Researcher: This site mixes exposed aromatic and aliphatic side chains with charged ones, so a binder must cover greasy surface without stranding a charge. The target is a DUF86-containing protein from Desulfofervidus auxilii: MILKERIIKERVKELKEVIENLKEISQLSQDEFVSSYKHYWLAERGLQLAAEILFDIGNHILAGYYKISAKDYEDILDKLKEMKVISPNLRNRLLGLGGFRNILVHEYLIIDRNKIYDELKTGLIDFEDFIKETISWLKKVK

The starting minibinder, our first template, is: MESLKELVKKLVNFGKKNKKETNGYAKMLISFAEEFDINSEFERDVFHFVLKEIYEKGDFSKYPPEFAKEFKEIIKELIEILDEIKAQ

Here is the predicted structure of the unmutated complex.
């Protein structure tokens, strides 16, 4: 296994672990989820971390296999699509990940924990599909 | 881990002793500290991240000076022990 393939596989394993933790939170009822700031912070940070790992994987692929440098998160997704690492459909679904939130901003506002709960459910599907398409691509590029 | 458990207790007890002053960031953090699974690496990593965000970006001028001083010291101790645990 080459060093760049190993790095990508290690990051995919880390993403899977974050997804498993998020899945546990997603099994809570909406009422259970909104009952405590613990669930909100775990979900919000978990989603943020999963997105960070996803974009890190994307950068490793672009730099390591294609010698491409991306400007920002949207550019990473566009270039992953252009190089056929991810499908156009998945690229369009992942565009929503660019909305990272600052945890401290929520202290000053009424936190919409129901919205975060909905985002958790949707985001899990997209992260799982990213893993599937990345593994499929990795088999082809060998 | 025994040092982390003691510092978590210290934070929770600080909140109990200072109920009137414990609002905003302090209330949210202390609630998390009371509930999280200290044995979960994921939950420890979230706690670690939130502690750093509050310490670096939090507005402590909203709290009485003596409260803010002690609160910041406890947060700093927690960050340091969590850094050590992660480095292992």
């Amino acid at each position: 296994m080459i060093l760049k393939e190993r790095i990508i596989k290690e990051r995919v394993k880390e993403l899977k672990e974050v997804i498993e933790n998020l899945k546990e939170i997603s099994q809570l009822s909406q009422d259970e989820f909104v009952s405590s700031y613990k669930h909100y912070w775990l979900a919000e940070r978990g989603l943020q971390l999963a997105a960070e790992i996803l974009f890190d994987i994307g950068n490793h692929i672009l730099a390591g296999y294609y010698k491409i440098s991306a400007k920002d998160y949207e550019d990473i997704l566009d270039k992953l699509k252009e190089m056929k690492v991810i499908s156009p459909n998945l690229r369009n679904r992942l565009l929503g990940l660019g909305g990272f939130r600052n945890i401290l901003v929520h202290e000053y506002l009424i936190i919409d924990r129901n919205k975060i709960y909905d985002e958790l459910k949707t985001g899990l599907i997209d992260f799982e599909d990213f893993i599937k398409e990345t593994i499929s691509w990795l088999k082809k590029v060998k | 881990m025994e040092s982390l458990k003691e510092l978590v207790k210290k934070l929770v007890n600080f909140g109990k002793k200072n109920k009137k002053e414990t609002n905003g960031y302090a209330k949210m953090l202390i609630s998390f500290a009371e509930e999280f699974d200290i044995n979960s690496e994921f939950e420890r990593d979230v706690f670690h991240f939130v502690l750093k965000e509050i310490y670096e970006k939090g507005d402590f001028s909203k709290y009485p000076p003596e409260f803010a001083k002690e609160f910041k010291e406890i947060i700093k101790e927690l960050i340091e022990i969590l850094d050590e645990i992660k480095a292992q």

Modeller: All structures and outcomes here are computed predictions, with nothing measured in an assay. Binder helices 2 and 3 meet the target around its K38, W41, L42 and R45.

Researcher: How would binding shift with the swaps F42M and I54V?

Modeller: It would likely weaken sharply. Both sit on helix 3. Binder F42 lies against target N21, L42 and G46, while methionine keeps only N21, perhaps lacking the ring's breadth. Valine loses I54's faint touch on target W41 and L104.

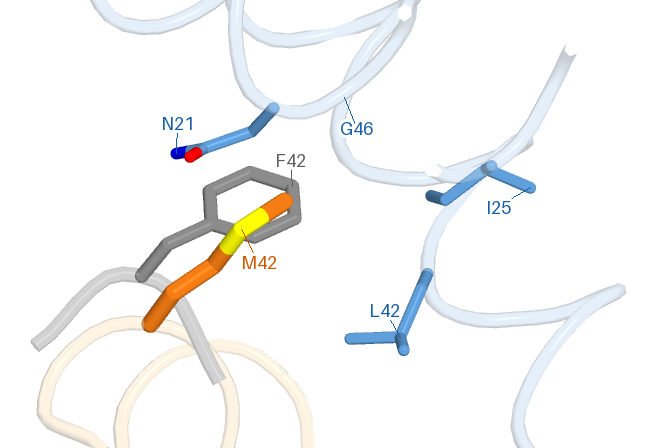
F42M beside target N21, L42 and G46, with old side chains gray, new ones orange and target residues blue. The close-ups each come from a single predicted structure, whose polar contacts are dashed; a bond that most other predictions lack is treated as absent in the text.

Researcher: Is binding worse or better with L29F and F42L?

Modeller: Much worse, by prediction, with no reliable placement. Helix 2's L29, which grazes target W41, grows while position 42 loses its ring. Either could be responsible.

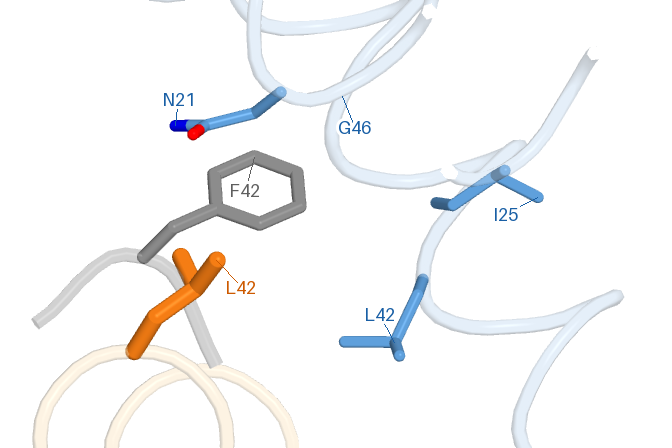
F42L near target N21, L42 and G46.

Researcher: Do F42E, V46S, F49I and Y63F damage the interface?

Modeller: Yes, binding likely suffers badly, and the pose is uncertain. Binder F42 and V46 both cover target L42, a surface that polar replacements probably suit poorly. The ring against target R45 also goes.

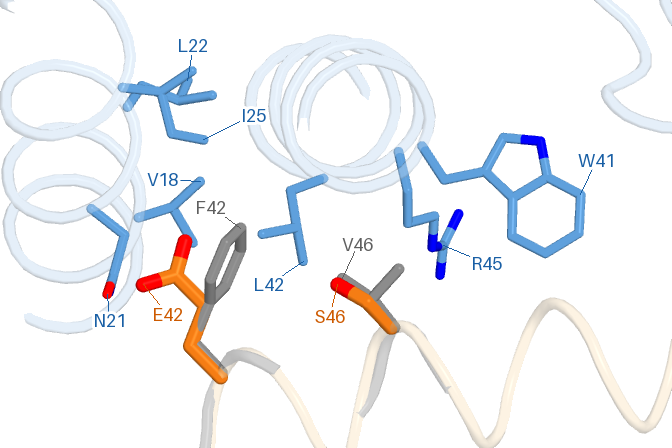
V46S and F42E near target W41, L42 and R45, overlaid on the earlier pose.

Researcher: Could E35W and F49E give a tighter hold?

Modeller: No, a far looser one is predicted, without a dependable pose. Tryptophan cannot accept a hydrogen bond from target S36 as helix 2's E35 can, and glutamate replaces a ring resting on target R45.

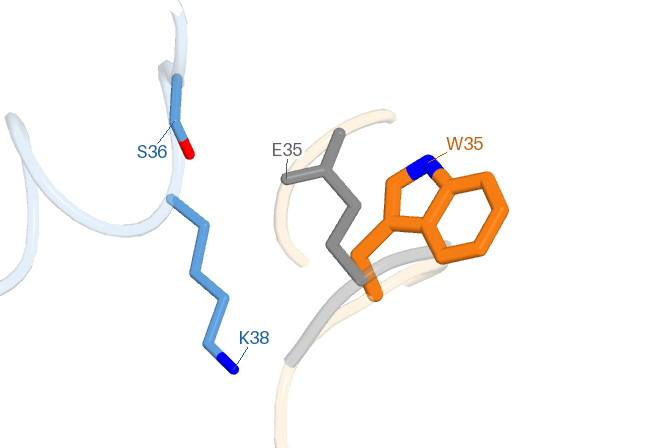
E35W beside target S36 and K38.

Researcher: What would Y25H, L29V, E35N and F42R do to binding?

Modeller: Probably weaken it greatly, leaving no clear docking. Arginine brings charge to the patch around target L42, and asparagine shortens the side chain reaching target S36, though neither effect is isolated.

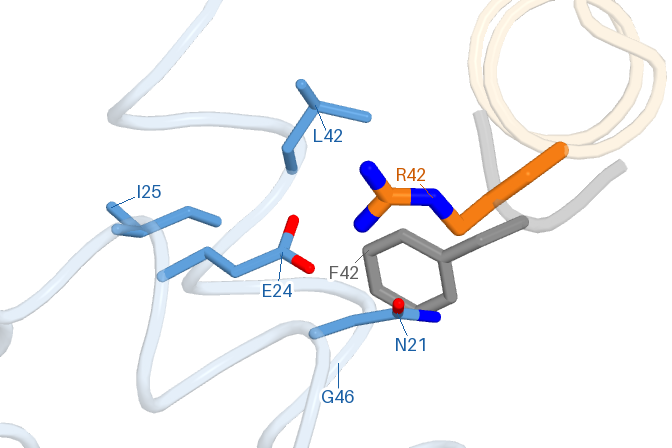
F42R near target N21, L42 and G46.

Researcher: Worse or better with Y25Q, S40K, F49Y and V50I?

Modeller: Better, the model predicts, so this becomes the template. Binder loop residue K40 gains a salt bridge to target E24. Y49 keeps a ring on target R45, and the larger I50 stays on target W41. Q25 gives up tyrosine's packing on target L104 and only brushes E107. No single swap can take the credit.

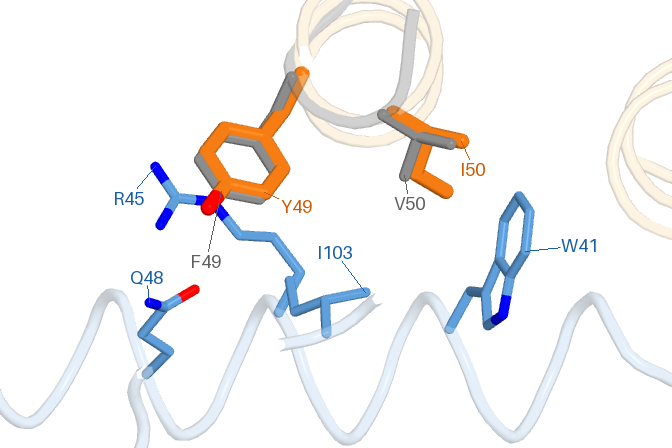
F49Y and V50I beside target W41 and R45.

Researcher: Do G24H and F42H harm that new template?

Modeller: Yes, predicted binding suffers heavily, with no trustworthy pose. Histidine keeps a ring at 42, but a smaller, polar one. Replacing the loop glycine near target E107 might also strain the backbone.

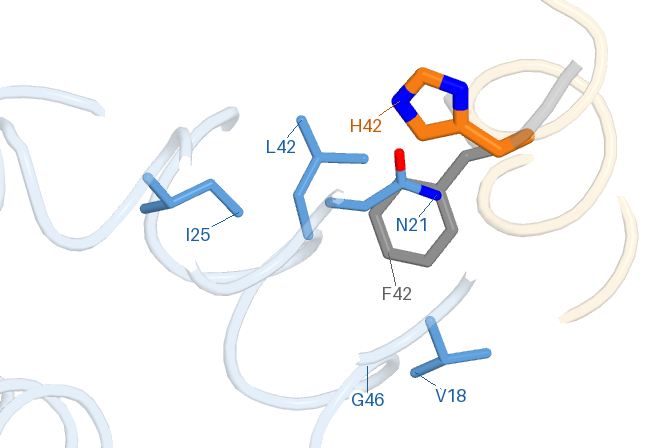
F42H near target N21, L42 and G46.

Researcher: Could M28I, F42V, E53M and I54K tighten the grip?

Modeller: No, it is expected to loosen greatly, and the binder shifts. K54 gains a salt bridge to target E44, and I28 still covers target Y37 and W41. But V42 hardly reaches target N21 and leaves L42, and the K40 bridge disappears. The new polar contacts apparently cannot compensate.

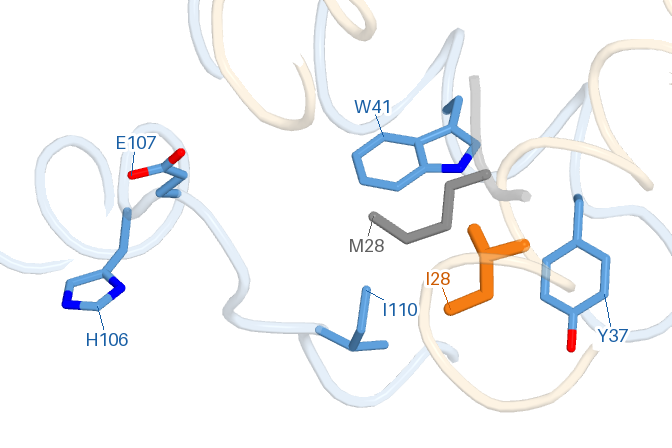
M28I beside target Y37, W41 and I110.

Researcher: How would binding respond to E35V and V46L?

Modeller: It would likely fall steeply, with no settled pose. Valine cannot make the side-chain hydrogen bond to target S36, and leucine may crowd the space beside target L42 and R45.

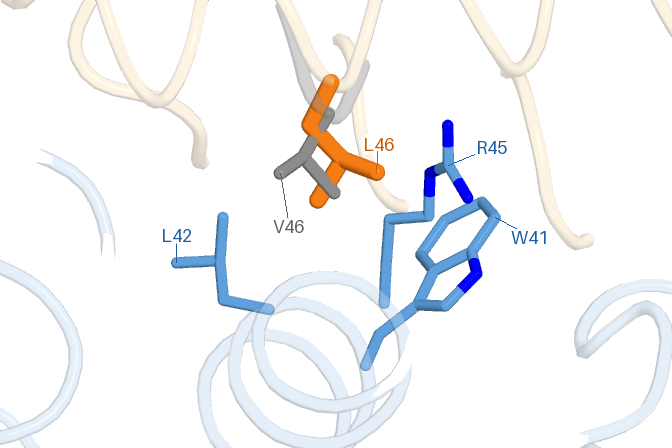
V46L near target W41, L42 and R45.

Researcher: Are F32H, F42L, E43I and I50Q for better or worse?

Modeller: Far worse in the prediction, with placement unresolved. Binder positions 32 and 50 turn polar against target W41, and E43's salt bridge to target K38 becomes impossible.

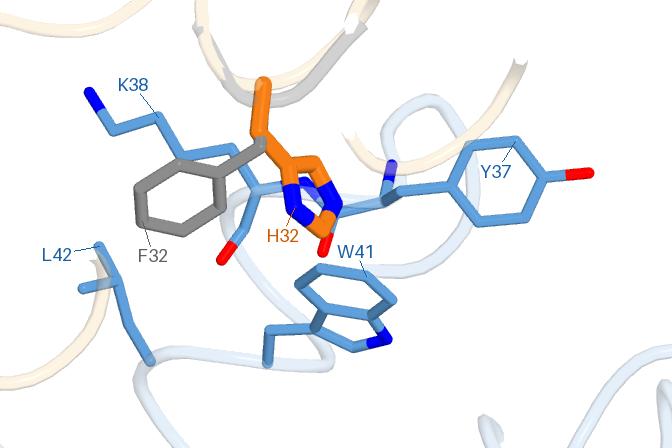
F32H near target K38, W41 and L42, overlaid on the earlier pose.

Researcher: Would G24K, M28F, L29W and I50E hurt the interface?

Modeller: Yes, likely severely. Both new rings reach target W41, and E50 leaves it to pair with target R45. Meanwhile the binder loses its bonds to target S36 and E24. Added bulk may disturb the fit, but the contacts do not settle the cause.

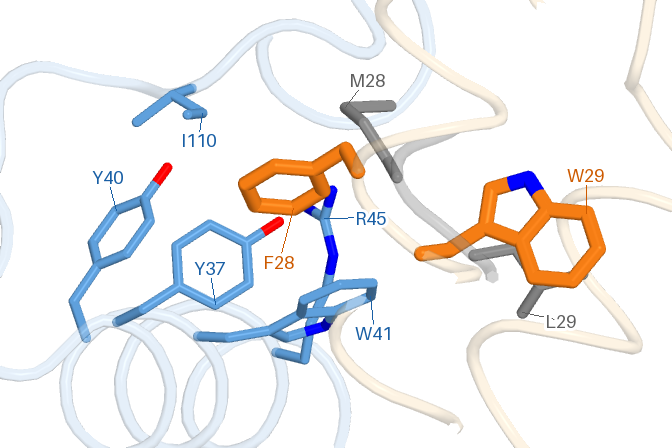
M28F and L29W near target Y37 and W41, with the old binder overlaid on the new pose.

Researcher: Might D37A and F42L strengthen the hold?

Modeller: No, the modelled hold is far looser and the pose doubtful. Loop residue D37 only skims target K38, so suspicion falls on the lost ring at 42, although D37's charge could matter too.

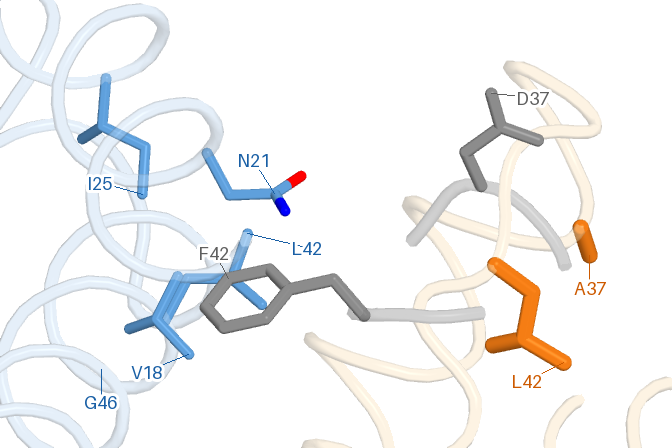
F42L and D37A, with target N21, L42 and G46, overlaid on the earlier pose.

Researcher: Where would F32W, E35L, K40T and F42Q take binding?

Modeller: Probably far down, with no credible docking. The side chains bonding to target S36 and E24 go, and both phenylalanines on target L42 change, one growing and one turning polar.

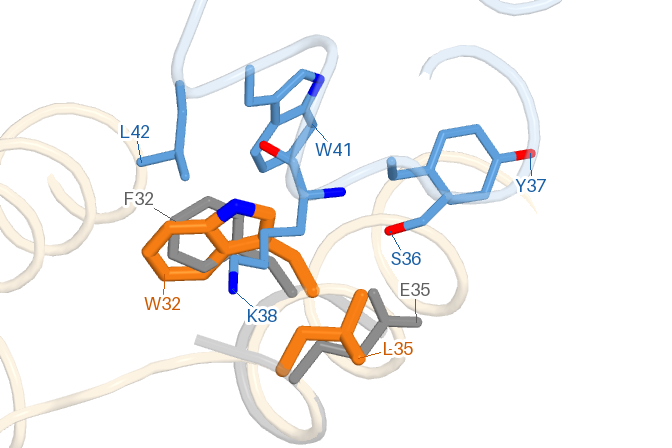
F32W and E35L near target S36, K38 and W41, overlaid on the earlier pose.

Researcher: Is it worse or better with L29R, F32M, Y49W and I54V?

Modeller: Worse, as computed, and the binder moves. M32 keeps target W41 but releases K38 and L42, which binder F36 picks up. W49 spans target W41 and R45, while R29 and V54 make no lasting contact. The rearranged packing seems an incomplete substitute.

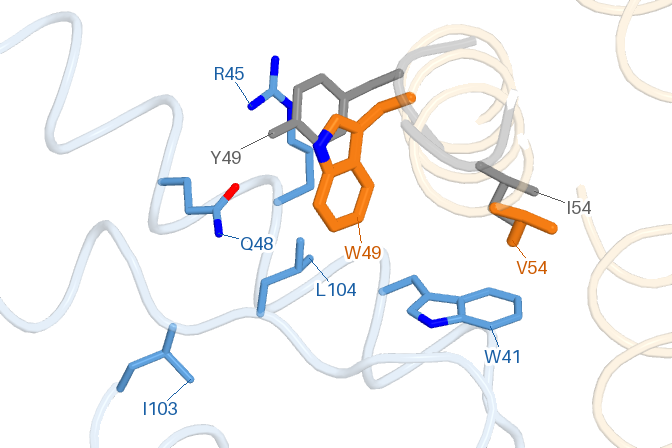
Y49W and I54V near target W41, R45 and L104.

Researcher: Do G24R, E35Q, V46Y and I50R impair binding?

Modeller: Yes, a large loss is predicted, with no firm pose. Tyrosine may be too big at 46, and arginine at 50 puts positive charge near target R45.

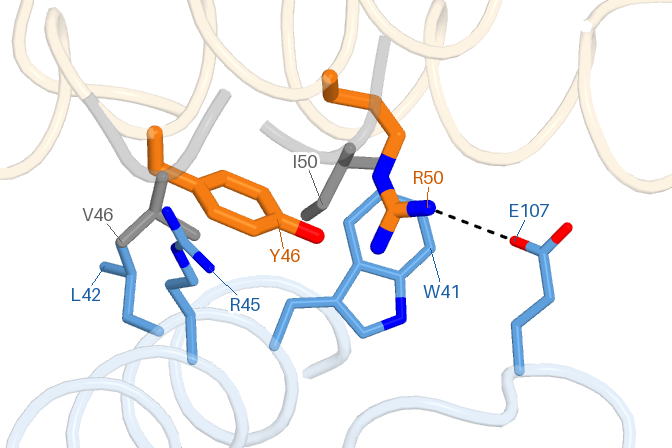
V46Y and I50R near target W41, L42 and R45.

Researcher: Could L29W, F32L, E35V and F42Y make the hold tighter?

Modeller: No, it is predicted to be much looser. Y42 still packs on target N21 and L42 and hydrogen-bonds to the target backbone. But L32 keeps only target W41, V35 loses target S36, and binder M28 leaves W41. Tyrosine itself may not be to blame.

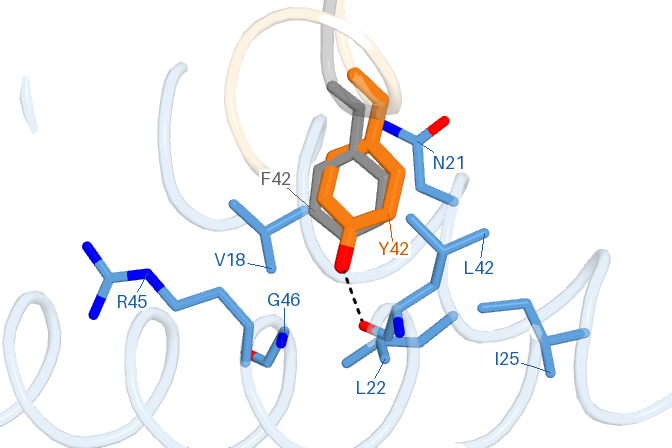
F42Y beside target N21, L42 and G46.

Researcher: How would binding change with F36L and E53K?

Modeller: It would probably strengthen greatly, and both swaps carry forward. On helix 3, E53 has no stable partner, whereas K53 hydrogen-bonds to the backbone of target E107 and lies against Y108. Lysine plausibly suits that acidic, aromatic loop. L36, like the phenylalanine, only brushes target K38. Binder V46 regains target W41, though the K40 bridge and F32's contact with target L42 go. The contacts point to K53, but it is not tested alone.

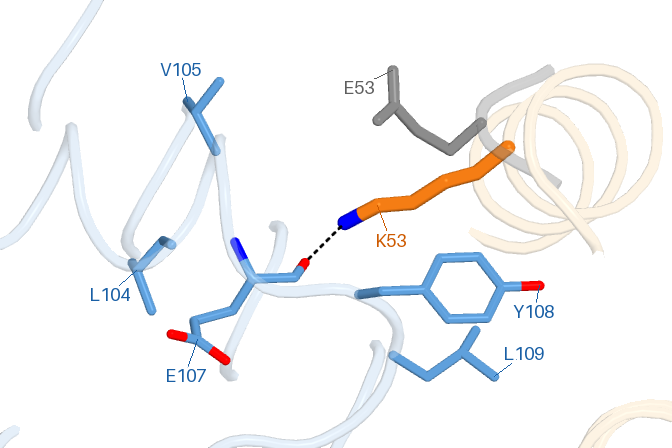
E53K beside target E107, Y108 and L109.

Researcher: Which design comes out best overall?

Modeller: That last one, predicted to bind far better than the start, with a confident interface. It carries Y25Q, F36L, S40K, F49Y, V50I and E53K: MESLKELVKKLVNFGKKNKKETNGQAKMLISFAEELDINKEFERDVFHYILKKIYEKGDFSKYPPEFAKEFKEIIKELIEILDEIKAQ

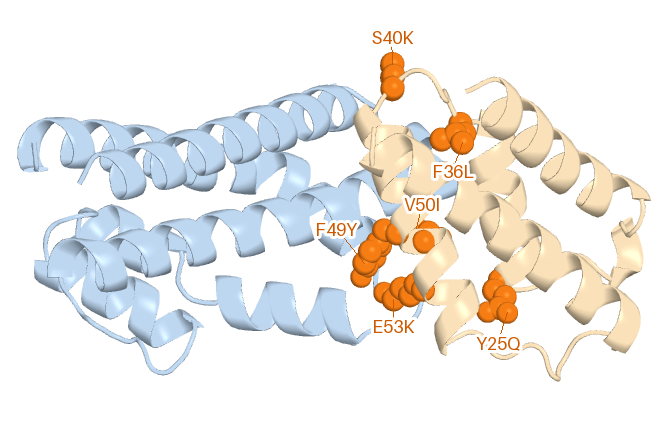
The final complex, target pale blue and binder pale orange, with changed side chains as orange spheres.

Researcher: So what does this target want?

Modeller: The predictions favor a nonpolar cover for target W41 and L42, built from binder M28, F32, F42, a compact V46 and I50, with an aromatic ring at 49 against target R45. Around it they favor glutamates at 35 and 43 for target S36 and K38, and K53 and Q25 for the target loop at E107 and Y108.

They disfavor polar or charged residues in that cover, extra bulk at 46, and replacing F32 or E35. Every step that replaces F42 fares far worse, though always alongside other swaps. Even a new salt bridge seems a poor trade for that central packing.